Binding a small protein rich in both charged and oily side chains poses a chemical problem: burying nonpolar surface is favorable, but every polar group stripped of water needs a new partner. The target here was an archaeal DUF1922 domain-containing protein, and the binder a nanobody with three binding loops, CDR1 to CDR3. All structures and binding outcomes were computed, and none came from an assay.

Target sequence: MTEKERFWIIKCPRCHTHQIADSRNKSKTCSQCSRRFEILDLPILASAKDAREARAIVAELKMPRTTLSEPKVI

Starting nanobody: QVQLQESGGGLVQAGGSLRLSCTVSGRTFSYYITGWFRQAAGKGREFVAAMSGSGDTTYHTDSVKGRFTISKDSAKNTMYLQMNSLKPEDTAVYYCAHGVVPIPRTGEFTSDNWGQGTQVTVSS

Predicted complex (target, then binder):
């Protein structure tokens, strides 16, 4: 049996904002739009051991995927 | 743009072993789940194994559990799939995938980022 990490990064099913959920819970209330939802039904975009890592992941995910592959050259 | 480079495929006799490698660039490797899917001729792509970015959580489909071991070298942004006790039914194109997305209730895994694939052929 594989252990799960403490925090899961998901998107609110209503407003699509990134949320950090405690993986031990069954539900979460969206911090943006207040929708309550079941976290086990949602795709887990990433996971983290602690809250600092979870926040760093959300920051990276907010960048468009097609623009992350090439740094800007001045 | 995430870039994936796969290697290690080939032809092997049943009971043999292969080790697949996948190098990931363009994102912070340790943040995301990276893993392997496979597709046999004429069939759909199926999940094989994945590992969380931290390395603390691993996932294996039932048919490979105990035979395949997933591991990583975060300093090299590289993930490995050690395939032991290979069977003819393991024959497929194996794809490295980054940003693998599980759905806990269904046990499904998906990804939008795939490598080009490496052929694994297991002869009887």
């Amino acid at each position: 049996m594989t252990e799960k990490e403490r925090f899961w990064i998901i998107k609110c099913p209503r407003c699509h904002t990134h949320q950090i959920a405690d993986s031990r819970n069954k539900s979460k209330t969206c911090s943006q739009c207040s929708r309550r939802f079941e976290i086990l039904d949602l795709p887990i975009l990433a996971s983290a051991k602690d809250a600092r890592e979870a926040r760093a992941i959300v920051a990276e995910l907010k960048m468009p995927r097609t623009t992350l592959s090439e740094p800007k050259v001045i | 743009q995430v870039q994936l480079q796969e290697s290690g495929g080939g032809l092997v006799q049943a009971g043999g072993s292969l080790r697949l490698s996948c190098t990931v660039s363009g994102r912070t490797f340790s943040y995301y789940i990276t893993g392997w899917f496979r597709q046999a001729a004429g069939k759909g792509r199926e999940f094989v194994a994945a590992m969380s970015g931290s390395g603390d959580t691993t996932y294996h489909t039932d048919s490979v559990k105990g035979r395949f071991t997933i591991s990583k070298d975060s300093a090299k942004n590289t993930m490995y799939l050690q395939m032991n006790s290979l069977k003819p039914e393991d024959t497929a194109v194996y794809y490295c995938a980054h940003g693998v997305v599980p759905i806990p209730r269904t046990g499904e895994f998906t990804s939008d980022n795939w490598g080009q694939g490496t052929q694994v052929t297991v002869s009887s």

Residues are numbered sequentially along each chain, without antibody conventions. Each variant was compared with the parent sequence, the best design up to that point.

The starting nanobody had no reliable pose, and so no assignable contacts. The first variant changed proline 102 to valine and isoleucine 103 to proline in CDR3. Compared with the parent sequence, it showed essentially no change in predicted affinity. Its pose remained uncertain, and neither mutation was kept.

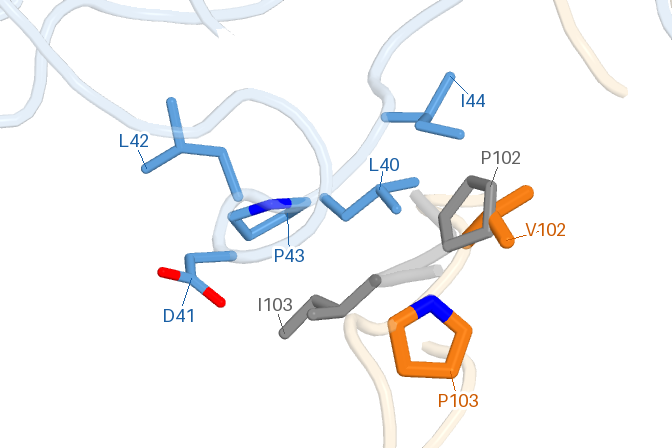
Proline 102 to valine and isoleucine 103 to proline near target Leu40 to Ile44, with old side chains gray, new ones orange and target residues blue. The close-ups each come from a single predicted structure, whose polar contacts are dashed; the text counts only contacts that most of the models share.

In CDR2, still without defined contacts, serine 52 was changed to threonine. Here the mutation raised predicted binding, and it entered the parent sequence. The complex now had a credible pose, with Thr52 grazing target Glu5. So light a contact explains little, though the branched side chain may have steadied the loop.

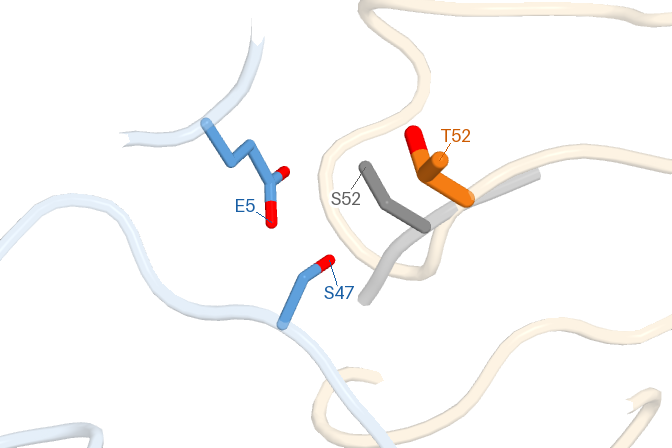
Serine 52 to threonine, with target Glu5 and Ser47.

Next came threonine 28 to histidine in CDR1, where the threonine hydrogen-bonded to target Glu60 through both side chain and backbone. This variant was a worse predicted binder than the parent sequence and could not be placed reliably. The larger ring probably could not reproduce the short hydroxyl's bonding geometry.

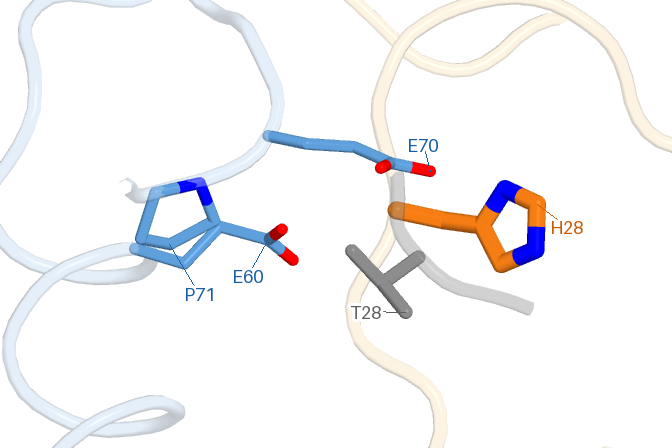
Threonine 28 to histidine, overlaid on the parent pose, with target Glu60, Glu70 and Pro71.

Threonine 28 to lysine was paired with serine 54 to asparagine in CDR2, replacing hydrogen-bond partners of target Glu60 and Glu5, respectively. The binder showed a loss of predicted affinity, and its pose was unresolved. Either mutation could have been responsible.

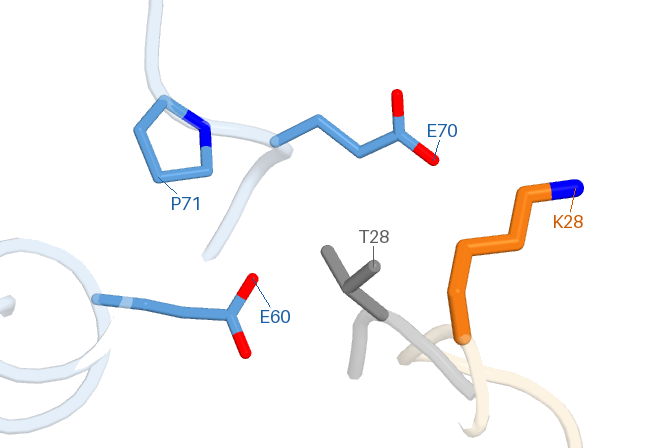
Threonine 28 to lysine, overlaid on the parent pose, with target Glu60, Glu70 and Pro71.

Another variant changed arginine 105 to asparagine in CDR3. The arginine formed salt bridges with target Glu38 and Asp41, packed against Leu40 and Asp41, and bonded backbone to backbone with Leu40. The mutation lowered predicted binding sharply and left no dependable pose. Short, neutral asparagine presumably lacked the reach and charge for this acidic patch.

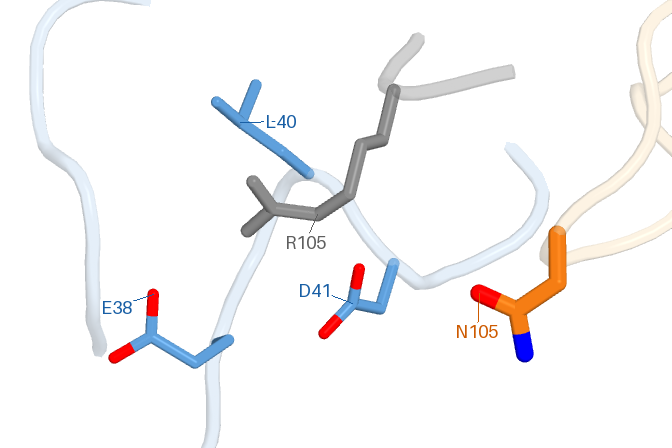
Arginine 105 to asparagine, overlaid on the parent pose, with target Glu38, Leu40 and Asp41.

Arginine 27 to tyrosine was combined with proline 104 to arginine. In CDR1, Arg27 lay near the like charge of target Arg65, while in CDR3, Pro104 rested against target Trp8, Leu40 and Ile44. The variant was a far worse predicted binder, with no settled pose. Forcing a charge into that hydrophobic cluster is a plausible cause, although the two mutations were not separated.

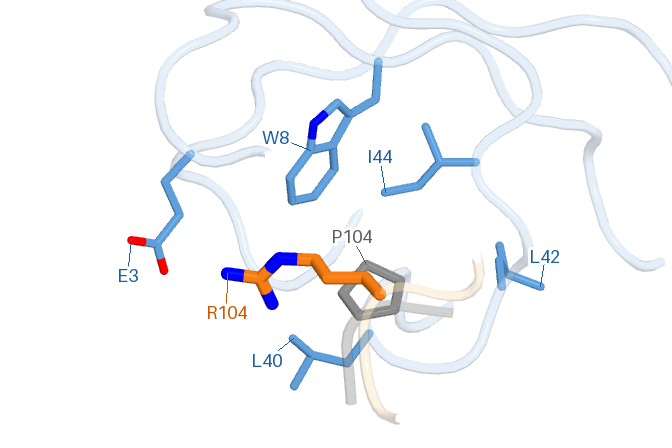
Proline 104 to arginine, with target residues including Trp8, Leu40 and Ile44.

The hydrogen-bond partners of target Glu60 and Glu5 were replaced again, by threonine 28 to aspartate and serine 54 to lysine. Predicted affinity fell relative to the parent sequence, and the pose became uncertain. Aspartate may have repelled Glu60, but the lysine could also have contributed.

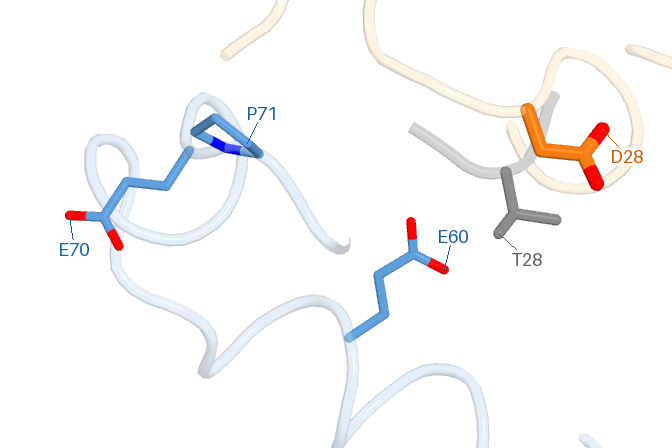
Threonine 28 to aspartate, with target Glu60, Glu70 and Pro71.

Serine 54 to glutamate then altered the partner of target Glu5 alone. This lowered predicted binding, again without a trustworthy pose. Asparagine, lysine and glutamate had all appeared here in weaker variants, suggesting that a small hydroxyl mattered more than charge, though only glutamate was tested singly.

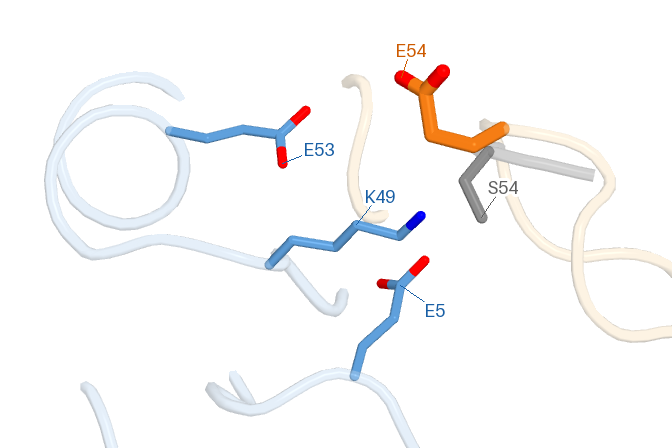
Serine 54 to glutamate, overlaid on the parent pose, with target Glu5, Lys49 and Glu53.

The next variant joined tyrosine 31 to isoleucine in CDR1 with isoleucine 103 to arginine in CDR3. Tyr31 had packed against target Ala56, Ile57 and Glu60, and Ile103 against target Asp41 and Pro43. It was a far better predicted binder and became the parent sequence. The pose shifted, setting Ile31 against target Glu60 and Leu61, and Arg103 against Pro43. Binder Arg27 gained a salt bridge to Glu60 and a hydrogen bond to its backbone, while Thr28 lost its bonds to Glu60. Binder Thr52 packed against target Glu5, and Tyr32 left target Ala46. The nanobody seemed to have found a better seat, but neither mutation could be credited alone.

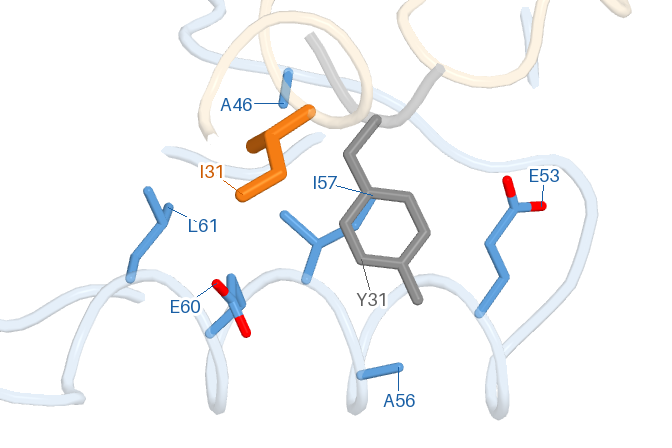
Tyrosine 31 to isoleucine, with target residues including Ala56, Ile57, Glu60 and Leu61.

Glycine 99 to proline replaced a CDR3 residue with no lasting target contact. The binder showed a gain in predicted affinity, and the mutation was carried forward. Pro99 packed against target Pro71, and its ring probably also stiffened the loop, reducing the entropic cost of binding.

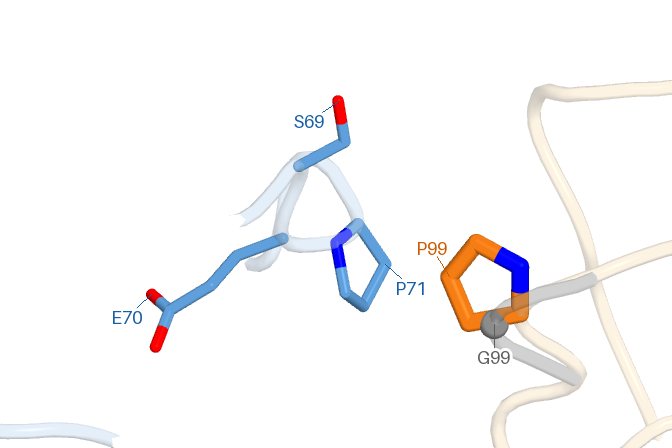
Glycine 99 to proline, with target Ser69, Glu70 and Pro71.

Isoleucine 31 to lysine changed the side chain lying against target Glu60 and Leu61. Here predicted binding dropped steeply. Lys31 still touched Glu60 but formed no salt bridge, and it lost Leu61. Nonpolar packing apparently counted for more here than a nearby opposite charge.

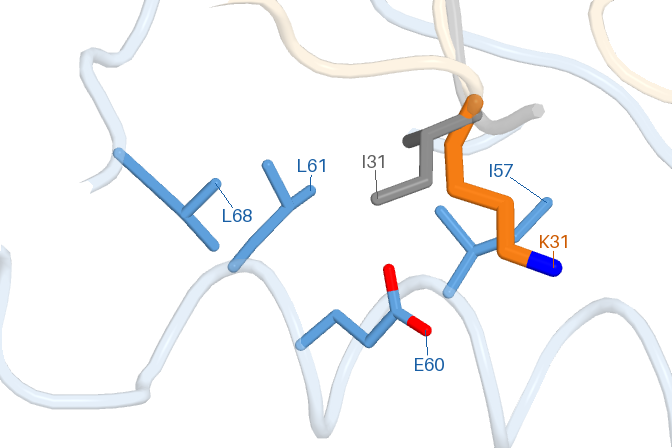
Isoleucine 31 to lysine, with target Ile57, Glu60, Leu61 and Leu68.

Threonine 28 to glycine removed a side chain that now rested on target Leu68. The variant was about as good a predicted binder as the parent sequence, which was retained. Gly28 made no steady contact. The position had probably become dispensable once Arg27 took over Glu60, illustrating how a residue's value can depend on the pose.

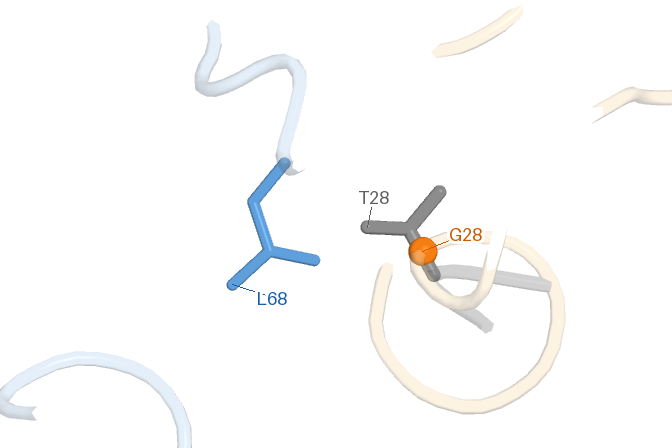
Threonine 28 to glycine, with target Leu68.

Proline 99 to aspartate replaced the ring that met target Pro71. The binder showed a loss of predicted affinity. Asp99, like the original glycine, found no stable partner. The pose shifted, bringing binder Ile31, Tyr32 and Ile33 into contact with target Ile57, Arg65 and Ala46, respectively, but this apparently did not repay the lost packing and rigidity.

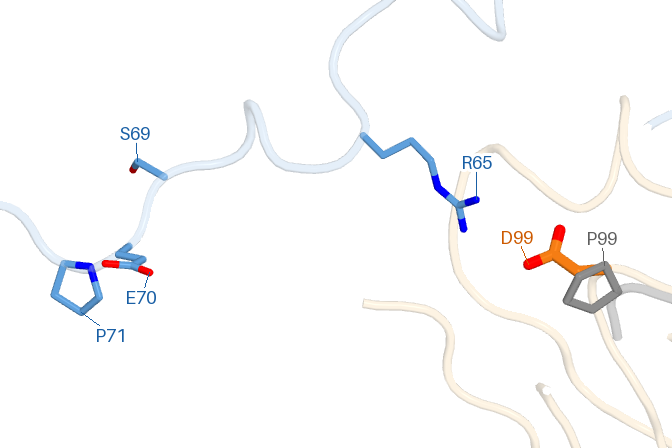
Proline 99 to aspartate, with target Arg65, Ser69, Glu70 and Pro71.

Proline 102 to tyrosine altered a residue that packed against target Ile44 and shared a backbone hydrogen bond with it. The mutation raised predicted binding and joined the parent sequence. Tyr102 kept both interactions and also reached target Trp8. Binder Ile33 gained packing and a backbone bond with target Leu45, and Tyr32 regained Ala46, while Arg103 left Pro43. Wider hydrophobic burial and added backbone pairing probably explained the gain.

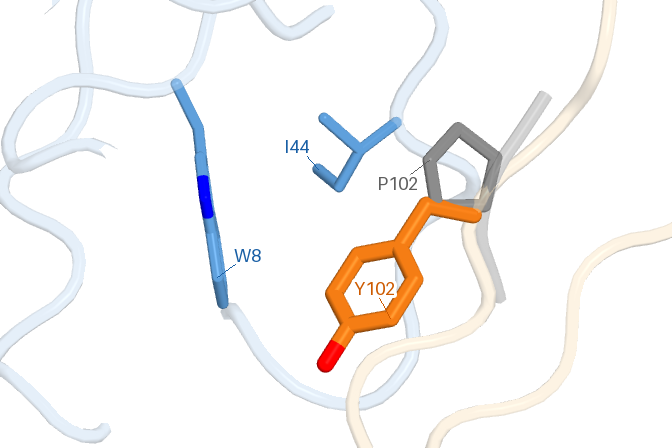
Proline 102 to tyrosine, with target Trp8 and Ile44.

Threonine 52 to histidine enlarged the residue packed against target Glu5. This variant was a worse predicted binder. His52 kept that contact and added a hydrogen bond to target Ser47, but binder Arg105 lost its backbone bond to target Leu40. The bulkier ring may have nudged the nanobody out of register.

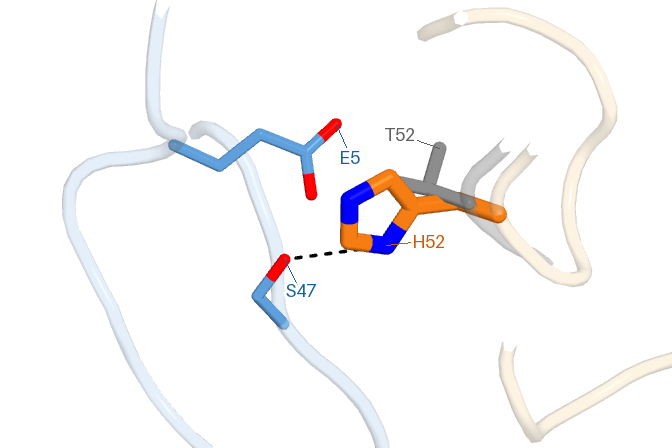
Threonine 52 to histidine, with target Glu5 and Ser47.

Tyrosine 102 to tryptophan enlarged the aromatic residue that lay against target Trp8 and Ile44. Predicted affinity was essentially unchanged, and tyrosine stayed. Trp102 preserved those contacts, including the backbone bond, and added target Lys4, suggesting that tyrosine already covered the useful surface.

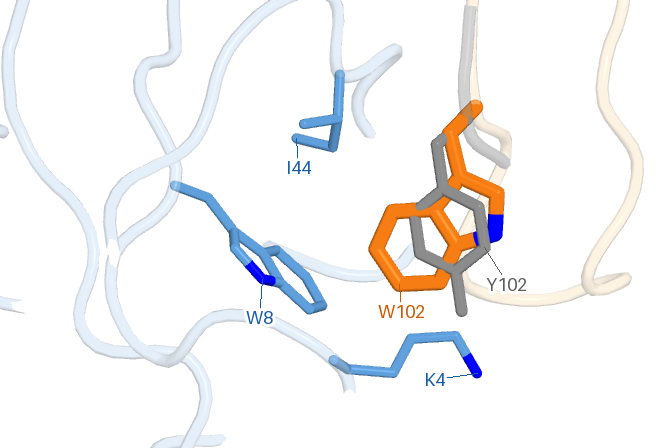
Tyrosine 102 to tryptophan, with target Lys4, Trp8 and Ile44.

The best design overall carried tyrosine 31 to isoleucine, serine 52 to threonine, glycine 99 to proline, proline 102 to tyrosine and isoleucine 103 to arginine. It was predicted to bind far better than the starting nanobody, with a confidently modelled interface.

Final nanobody: QVQLQESGGGLVQAGGSLRLSCTVSGRTFSIYITGWFRQAAGKGREFVAAMTGSGDTTYHTDSVKGRFTISKDSAKNTMYLQMNSLKPEDTAVYYCAHPVVYRPRTGEFTSDNWGQGTQVTVSS

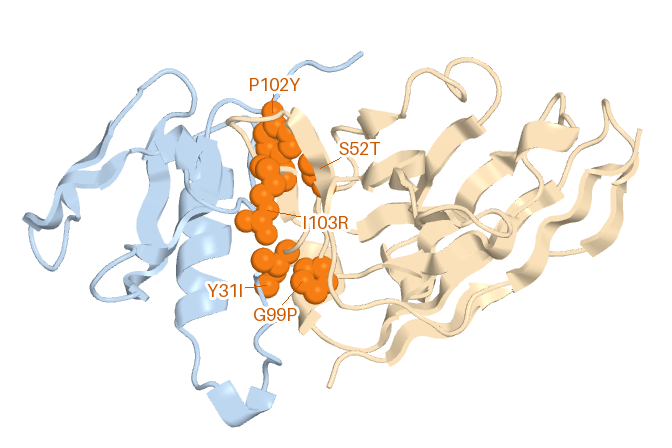
The whole final complex, with the target pale blue, the binder pale orange and side chains that differ from the start as orange spheres.

The predictions favored a hydrophobic core supported by backbone pairing. Target Trp8, Leu40 and Ile44 were covered by an aromatic residue at binder position 102 and proline at 104. Target Pro43, Leu45, Ala46, Leu61 and Pro71 were covered between them by binder Ile31, Tyr32, Ile33, Pro99 and Val101. Binder positions 33, 102 and 105 bonded to the backbone of target Leu45, Ile44 and Leu40, respectively.

Around this core, the models favored arginines at binder positions 27 and 105, facing target Glu60 and Asp41, while Arg103 bonded to the backbone of target Ile74. Small hydroxyl residues suited CDR2, with Thr52 and Thr57 against target Glu5 and serine retained at 54. The predictions disfavored lysine at 31, aspartate at 99, histidine at 52, glutamate at 54, a short neutral residue at 105 and, less certainly, arginine at 104.